# Designing a minibinder against an EthD domain

A surface that mixes charged side chains with small nonpolar patches poses a chemical problem. Covering the nonpolar patches releases water, but covering a charge is costly unless the binder supplies a polar partner. The target here, an EthD domain-containing protein from Pseudomonadota, presented such a surface along a largely helical face, and the binder was a helical miniprotein of 90 residues.

Target sequence: MAFKSIALLKKKPGLTRQQFIDYYENNHAPLIVRLTPGIKAYHRNFIDWNGAFEAADGSETNFDCVTEVWFEDRAAYDKAMAVLTSPDVAQAIADDEENVFDRSKTRMFVVDETKSPIG

Starting binder: MREIKRLLRRLGFTEDEREVLAILLQGLRESESREARRIYRRAIRELRRARGKGEAKRIIRRALEELQREWPSASMMEAGINFLINRYLR

Modelled complex:
């Protein structure tokens, strides 16, 4: 039974969308894979704002990417969180985040994923 | 890491709790940061004298709070600390 977490990441001010994608894919994602044990799947969903549903009040979103990470189970997730709390690991990640994200906007959370039966 | 797990077992932590908390403490032990290693040494000294799981939780929570003060802007660390406190150290 897979365990899933989501991160909402805002592009660093000054980067184009393509620069954001390139950095995330070529630098940050590989770093996360190297430092985080137990990842079973790791997907980055870069938002295409063309034609996206907009808030009725005109408000802007505070993220440009929805990242999904899967672990084997809760225990694997908890162990990964303990690793990410290590000062050396956390510092390496924070340093890299300064190149690619507006870190003041980052949100992370676990989800209870459900699915509809389709065909 | 075996020594850390043995100490935590004596203090009443379950196997699942020991696996997670030992990773945390080992990360402090092996850190290149002198401050992290100092936090580790103080926590271990206090844990060896602790009389039970309740006191041990408070000791580890204080170590995490001190860690957070030393690295205040690391959002991943802050998330990990808050998660660990809420799940294991209340």
């Amino acid at each position: 039974m897979a365990f899933k977490s989501i991160a909402l990441l805002k592009k660093k001010p000054g980067l184009t969308r393509q620069q954001f994608i390139d950095y995330y894919e070529n630098n940050h994602a590989p770093l996360i894979v190297r430092l985080t044990p137990g990842i079973k799947a790791y997907h980055r969903n870069f938002i295409d704002w063309n034609g996206a549903f907009e808030a009725a009040d005109g408000s802007e979103t505070n993220f440009d990417c929805v990242t999904e990470v899967w672990f084997e189970d809760r225990a694997a997730y908890d162990k990964a969180m303990a690793v990410l709390t290590s000062p050396d690991v956390a510092q390496a990640i924070a340093d890299d985040e300064e190149n690619v994200f507006d870190r003041s906007k980052t949100r992370m959370f676990v989800v209870d994923e459900t699915k509809s039966p389709i065909g | 890491m075996r020594e850390i797990k043995r100490l935590l077992r004596r203090l009443g932590f379950t196997e699942d709790e020991r696996e997670v908390l030992a990773i945390l403490l080992q990360g402090l032990r092996e850190s290149e940061s002198r401050e992290a290693r100092r936090i580790y040494r103080r926590a271990i000294r206090e844990l060896r004298r602790a009389r039970g799981k309740g006191e041990a939780k408070r000791i580890i929570r204080r170590a995490l709070e001190e860690l957070q003060r030393e690295w205040p802007s690391a959002s991943m660390m802050e998330a990990g600390i808050n998660f660990l406190i809420n799940r294991y150290l209340r």

All structures and binding effects described here were predicted by computation, and none is an experimental finding. Each candidate carried mutations in the binder and was compared with the template, the best design up to that point.

## The contacts at target Asp78 and Asp88

The first candidate combined S31I, I81H and Y88R. Binder Ser31 had hydrogen-bonded to target Asp88, binder Ile81 had rested on target Thr85, and binder Tyr88 had both packed against target Asp78 and hydrogen-bonded to it. The prediction was a large regression from the template. No reliable binding pose emerged, so the new contacts were unknown. Removing hydroxyl partners from both aspartates may have contributed.

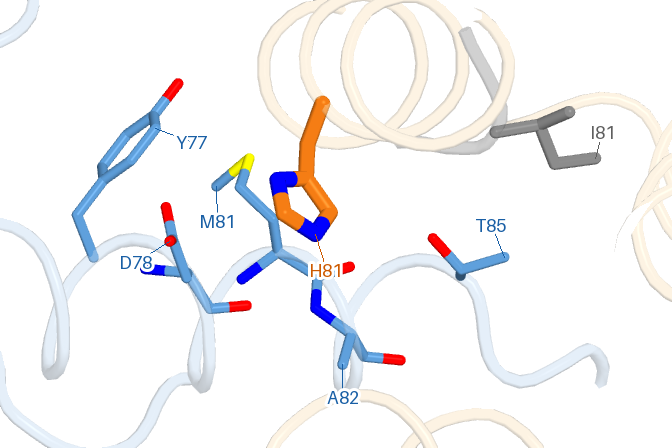
I81H laid onto the starting pose near target Met81, Ala82 and Thr85, with the old side chain gray, the new one orange and target residues blue. Each close-up shows one of several predicted models, with close polar atoms joined by dashes; the discussion ignores those that don't recur across predictions.

Binding was next evaluated for S31H with W71M, replacing the serine at target Asp88 and a tryptophan lying against target Pro87. The pair hurt predicted binding severely. Binder His31 still hydrogen-bonded to Asp88 and binder Met71 still touched Pro87, but binder Glu32, Ala36 and Met77 lost contacts with these target residues. The loops may have shifted to fit a bulkier residue or a missing ring.

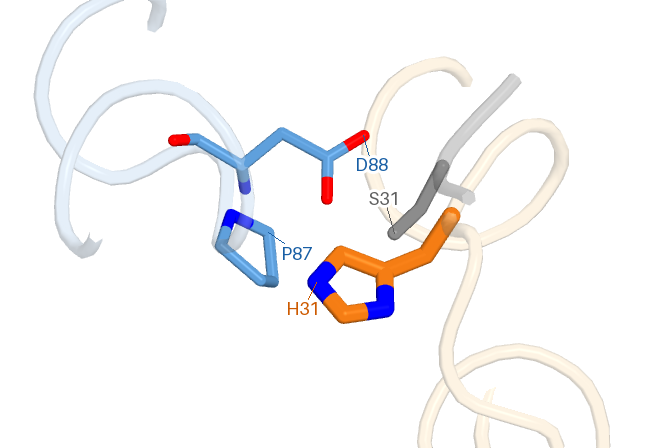
S31H beside target Pro87 and Asp88.

Another candidate carried E32D, A74R and Y88R. Binder Glu32 had made a backbone hydrogen bond to target Asp88 despite their like charges, binder Ala74 had grazed target Ala94 and Arg103, and binder Tyr88 had engaged target Asp78. The modelled complex was strongly destabilized. Binder Arg88 formed a salt bridge with Asp78 and binder Asp32 stayed near Asp88, while the backbone bond to Arg103 passed from binder Ser73 to binder Arg74. Perhaps an exposed salt bridge could not replace the tyrosine, though the mutations were not separated.

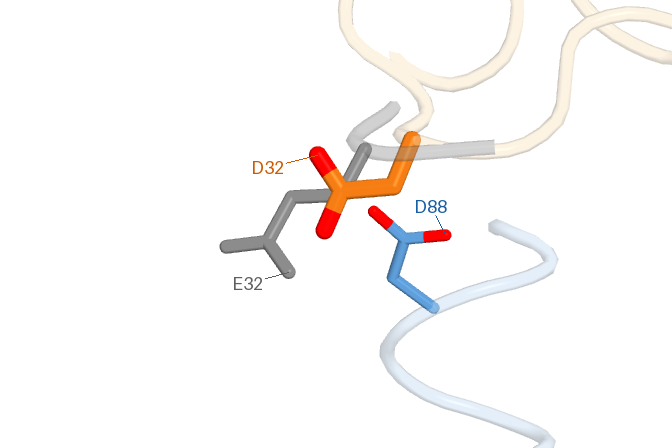
E32D beside target Asp88.

## The helical face from target Tyr77 to Leu84

V20H and F83A were tried together. Binder Val20 had touched target Asp78, and binder Phe83 had covered target Tyr77, Asp78 and Met81. Incorporating them was predicted to reduce affinity. Binder His20 gained hydrogen bonds to the target backbone at Ala75 and Lys79, but binder Ala83 reached only Met81. The new polar contacts plausibly failed to repay the loss of a large nonpolar side chain.

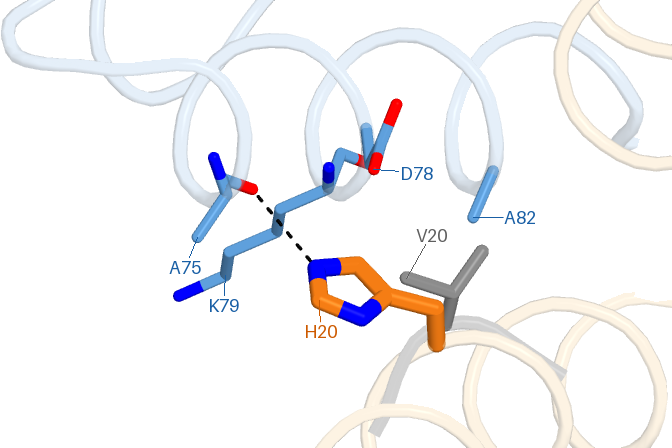
V20H among target Ala75, Asp78, Lys79 and Ala82.

I23A alone shortened a binder side chain that had spanned target Lys79, Ala82 and Val83. In the model, this was a regression from the template. The alanine kept only Lys79, and a new salt bridge from binder Glu19 to that lysine did not compensate. The isoleucine had probably mattered because it shielded the small nonpolar patch formed by the other two residues.

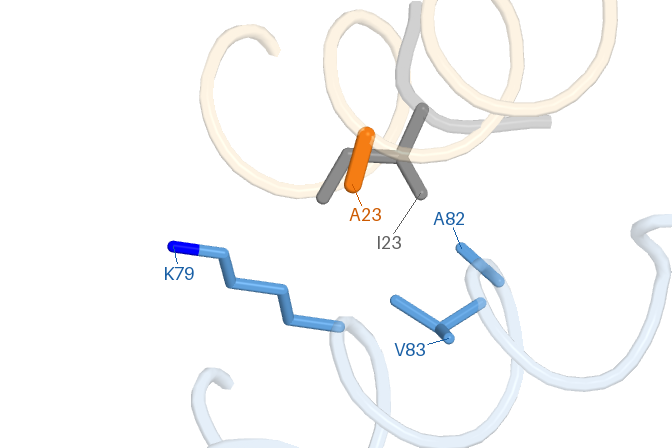
I23A facing target Lys79, Ala82 and Val83.

I23Q changed the same position, along with E32K, at the backbone bond to target Asp88, and M76Y, where methionine had nestled among target Leu84, Ile93 and Met108. The combination hurt computed binding. Binder Gln23 lost Lys79, binder Lys32 kept the backbone bond, and binder Tyr76 exchanged Leu84 for target Glu97. Either a polar amide on a nonpolar patch or a rigid ring replacing a flexible chain could have explained the decline.

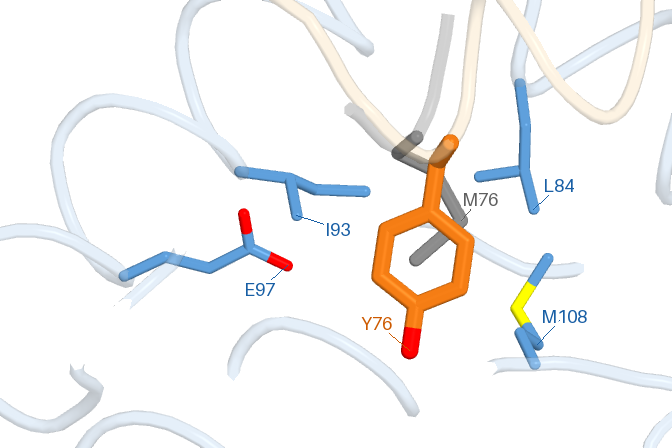
M76Y among target Leu84, Ile93, Glu97 and Met108.

## The edge near target Arg103 and the core beside it

E32M and A74R replaced the binder glutamate near target Asp88 and the alanine at the fringe of target Ala94 and Arg103. They left the predicted stability of the complex essentially unchanged. Binder Met32 retained the backbone bond, which needs no particular side chain, and binder Arg74 only brushed Arg103. This tolerance made Y88R the likelier culprit in the earlier candidate containing A74R.

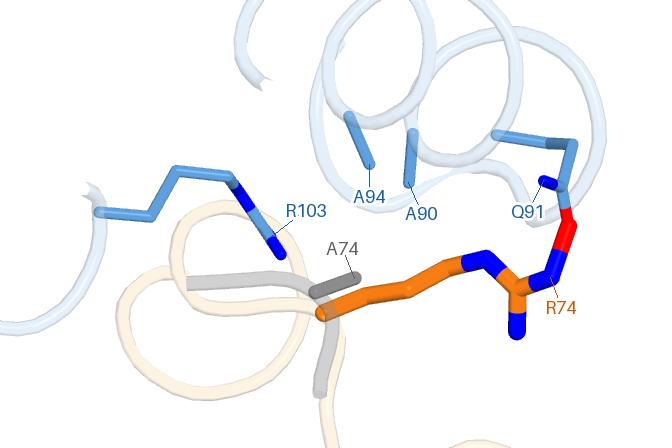
A74R near target Ala90, Gln91, Ala94 and Arg103.

S75L replaced a binder serine that had scarcely reached target Glu97 and Arg103. Incorporating it was predicted to boost affinity, and this candidate became the template. The leucine lay against target Arg103 and Thr106. Arginine has a hydrocarbon stem and threonine a methyl group, so these polar residues probably offered nonpolar surface that serine had been too short to use.

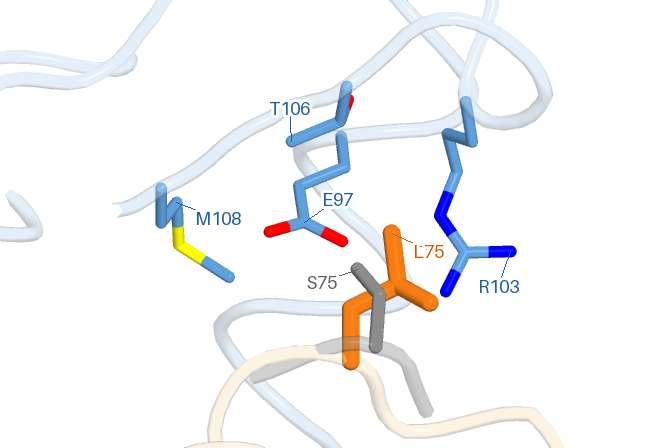
S75L near target Glu97, Arg103, Thr106 and Met108.

L28E, L84I and Y88F altered binder residues that had touched target Pro87, Ala82 and Asp78, respectively. The computed result was a large regression. Binder Glu28 made no lasting contact, binder Ile84 stayed on Ala82, and binder Phe88 lay on Asp78 without a hydrogen bond. Binder Leu67 also left Pro87. Exposing the proline and depriving the carboxylate of a partner were both plausible costs.

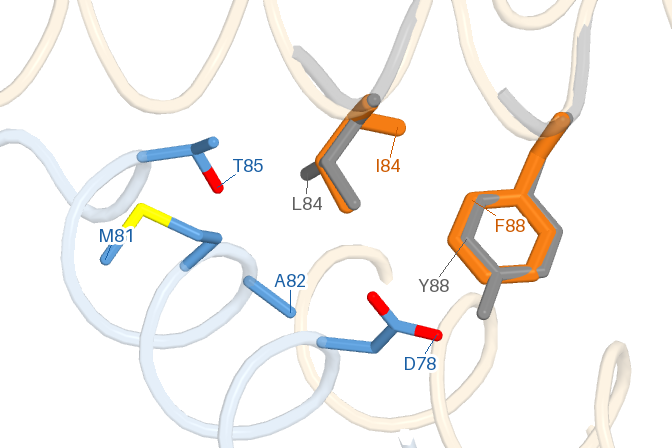
L84I and Y88F near target Asp78, Met81, Ala82 and Thr85.

Binding was then evaluated for S73N with A74L. Binder Ser73 had made a backbone hydrogen bond to target Arg103, while binder Ala74 had only skimmed target Ala90, Ala94 and Arg103. The pair helped predicted binding and was carried into the template. Binder Asn73 preserved the bond, and binder Leu74 settled onto target Ala90 and Gln91. That added packing was the more visible explanation, although neither mutation was tested alone.

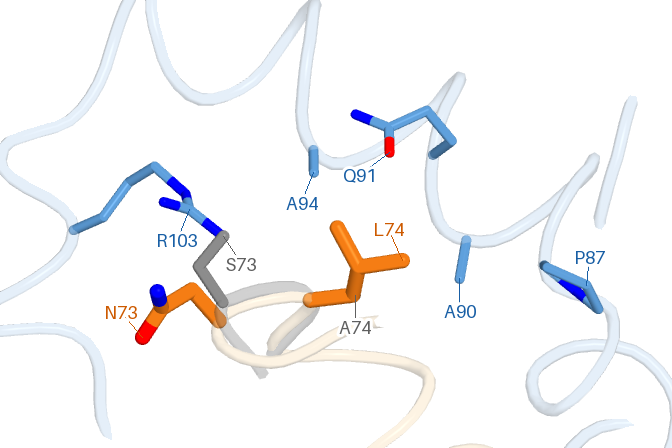
S73N and A74L near target Ala90, Gln91, Ala94 and Arg103.

## The surface around target Thr85 and Pro87

L24A and E32K changed a binder leucine that by now hardly met target Ala82 and Thr85, and the glutamate beside target Asp88. The modelled complex was about as stable as before, so the template was kept. Binder Ala24 remained marginal, and binder Lys32 kept the backbone bond without forming a salt bridge. Reversing the charge apparently offered little at this position.

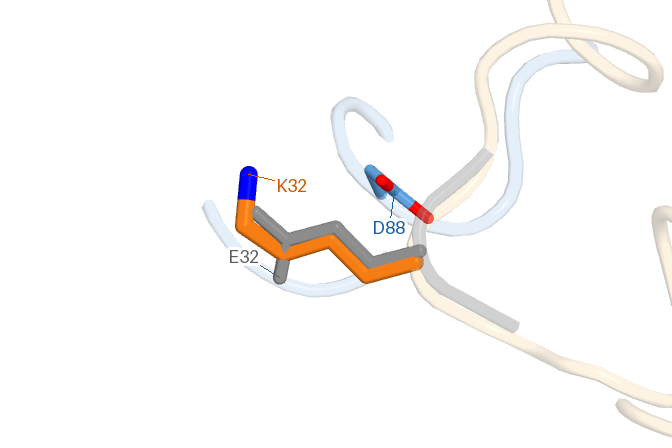
E32K beside target Asp88.

E32K was also paired with M77L, where the binder methionine had stretched across target Thr85, Pro87 and Ala90. Incorporating both was not expected to alter affinity appreciably. Binder Lys32 behaved as before, and binder Leu77 touched only Thr85, which binder Leu24 now reached too. The methionine's longer reach seemed dispensable.

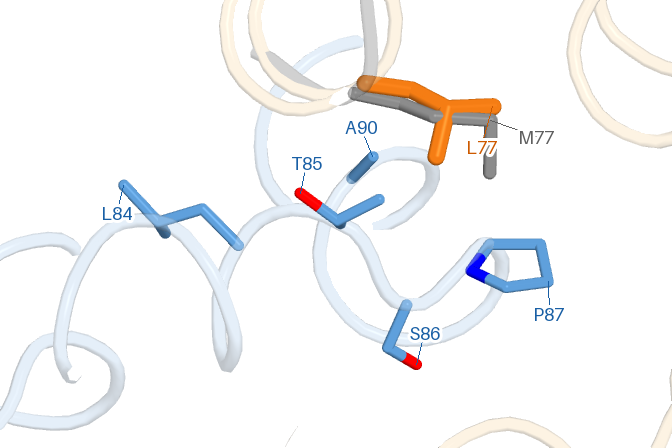
M77L, in the candidate with E32K, near target Thr85, Pro87 and Ala90.

A related candidate contained E32K, M77L and I44M, the added mutation affecting a binder isoleucine with no persistent target contact. The prediction again showed no real change from the template. Binder Met44 likewise stayed clear of the target, and the other two repeated their contacts. A conservative exchange away from the interface presumably had little to act on.

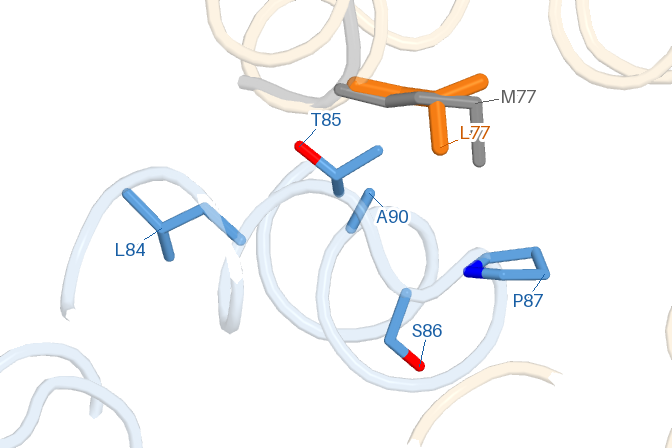
M77L, in the candidate with E32K and I44M, near target Thr85, Pro87 and Ala90.

M77L was then evaluated alone, replacing the same methionine over target Thr85, Pro87 and Ala90. It neither helped nor hurt computed binding. The leucine kept Thr85, while binder Ala36 and Ile81 slipped off Pro87 and Thr85, respectively. The contact losses did not explain the neutral result, unless those contacts had contributed little.

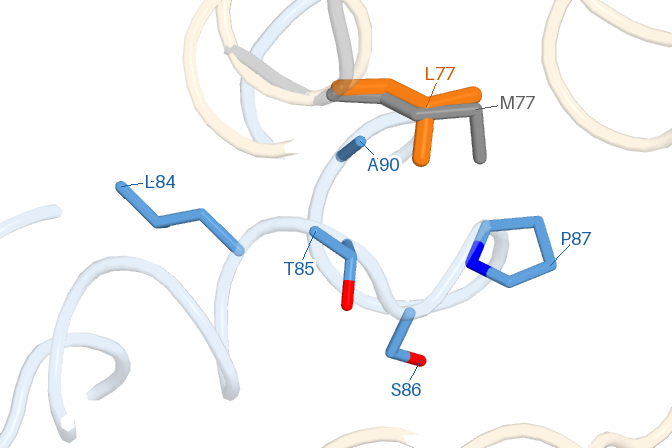
M77L alone beside target Leu84, Thr85, Ser86, Pro87 and Ala90.

## The patches at target Tyr77, Pro87 and Ala90

L24A, L74F and F83I changed the marginal binder leucine near target Ala82, the leucine on target Ala90 and Gln91, and the phenylalanine over target Tyr77, Asp78 and Met81. Together they left the modelled complex about as stable as the template's. Binder Ala24 stayed peripheral, binder Phe74 extended to target Ala94, and binder Ile83 kept Tyr77 and Met81 but lost Asp78. Either each change was tolerated, or gains and losses cancelled.

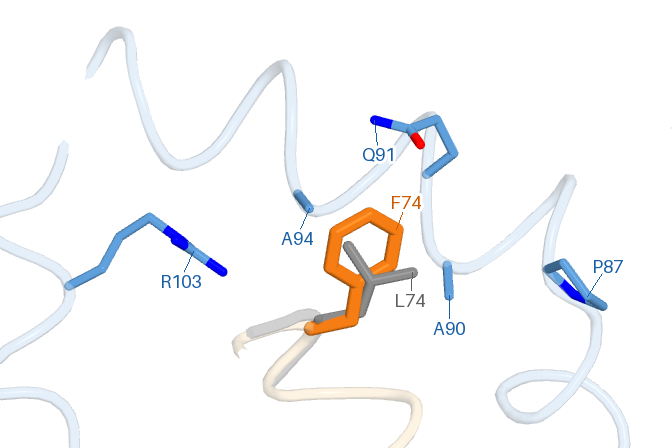
L74F near target Ala90, Gln91 and Ala94.

L24A was next joined by W71F, at the tryptophan on target Pro87, and F83Y, at the phenylalanine over target Tyr77, Asp78 and Met81. Incorporating all three was predicted to raise affinity, and they entered the template. Binder Ala24 still made little contact, and binder Phe71 kept a ring on Pro87. Binder Tyr83 preserved its packing and added hydrogen bonds to target Arg74 and Asp78. A hydroxyl can both donate and accept, which made it the likeliest source of the gain, though W71F may have contributed.

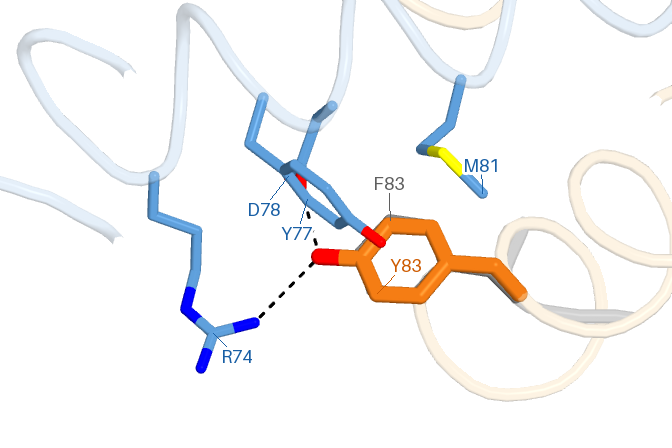
F83Y among target Arg74, Tyr77, Asp78 and Met81.

A36Y and L74F enlarged a binder alanine just within reach of target Pro87 and the leucine on target Ala90 and Gln91. The model showed a large regression from the template. Binder Tyr36 pressed onto Pro87, binder Met77 lost that contact, and binder Phe74 again reached target Ala94. Because L74F had appeared earlier in a neutral candidate, crowding by the tyrosine was the more probable cause.

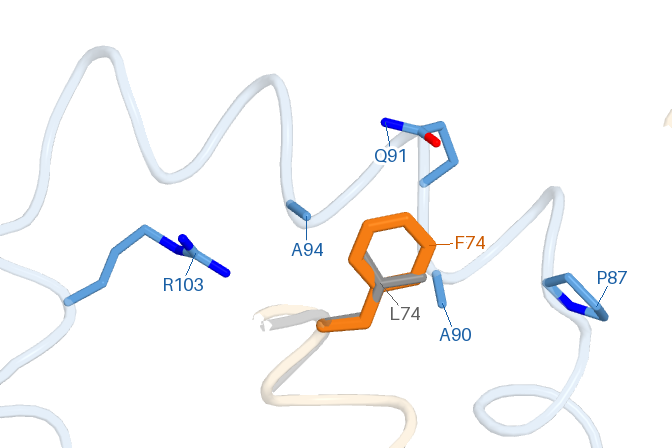
L74F, in the candidate with A36Y, near target Pro87, Ala90, Gln91 and Ala94.

## The flanks at target Ala82, Asp78 and Thr106

Binding was evaluated for A24V, at a binder alanine on the margin of target Ala82 and Thr85. It neither helped nor hurt in the prediction, and the alanine was kept. The valine did pack on Ala82, but binder Ile23 and Leu84 already touched that residue, so there was probably little surface left to bury.

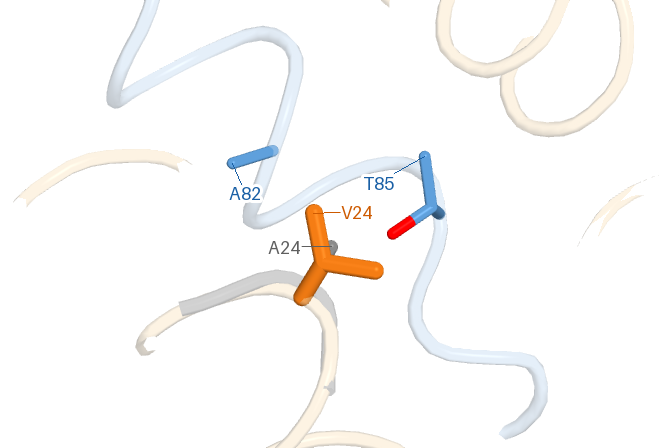
A24V facing target Ala82 and Thr85.

L75A and Y88F trimmed the binder leucine on target Arg103 and Thr106 and the tyrosine bonded to target Asp78. They destabilized the modelled complex and were not kept. Binder Ala75 only grazed Arg103, binder Phe88 packed without the hydrogen bond, and binder Met76 lost target Ile93. The decline fitted the earlier benefit of S75L, though the missing hydroxyl could have shared the blame.

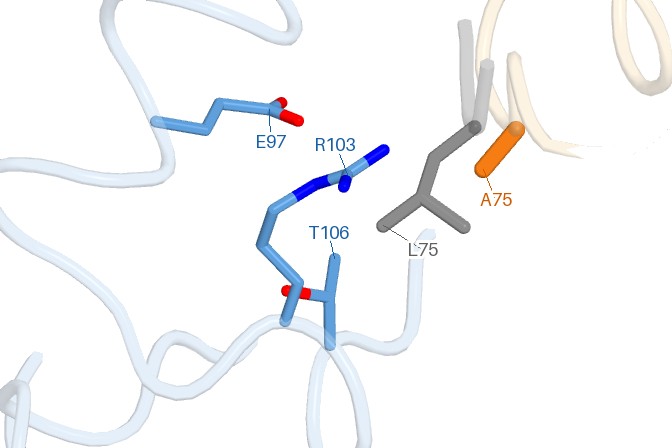
L75A near target Glu97, Arg103 and Thr106.

## What the target wants from a binder

The best design carried L24A, W71F, S73N, A74L, S75L and F83Y. It was predicted to bind far better than the starting binder, with a confidently modelled interface.

Final binder: MREIKRLLRRLGFTEDEREVLAIALQGLRESESREARRIYRRAIRELRRARGKGEAKRIIRRALEELQREFPNLLMMEAGINYLINRYLR

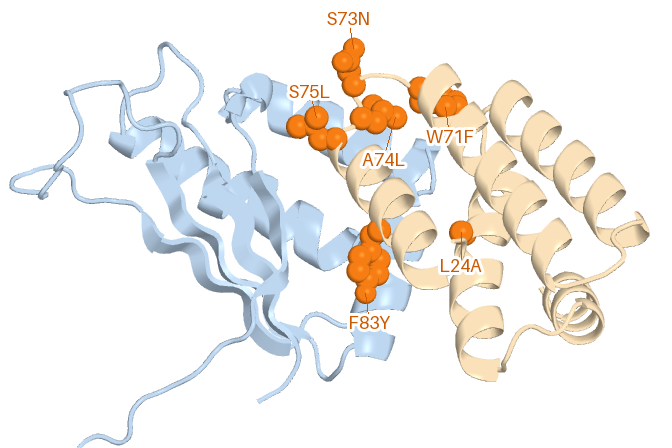
The final complex, with the target pale blue, the binder pale orange and side chains that differ from the start as orange spheres.

The predictions favored substantial nonpolar side chains on the target's shallow patches. The clearest cases, each isolated by a single mutation, were binder Ile23 over target Lys79, Ala82 and Val83, and binder Leu75 against target Arg103 and Thr106. The best design also placed binder Leu74 on target Ala90 and Gln91, binder Met76 among target Leu84, Ile93 and Met108, and binder Phe71 on target Pro87.

At the target's aspartates, the predictions favored hydroxyl groups, with binder Tyr83 and Tyr88 at Asp78 and binder Ser31 at Asp88. Every candidate that replaced Ser31 or Tyr88 fared worse, although each carried other mutations too. Binder positions 24, 32 and 77 were more forgiving, as was position 44 outside the interface.

The predictions argued against shrinking binder Ile23 and, less conclusively, against small residues at binder positions 75 and 83, a charge at 28, or bulk at 31 and 36 near target Pro87. New salt bridges did not rescue the candidates in which they appeared. Overall, the models favored covering nonpolar surface while leaving the nearby carboxylates with hydrogen-bond partners.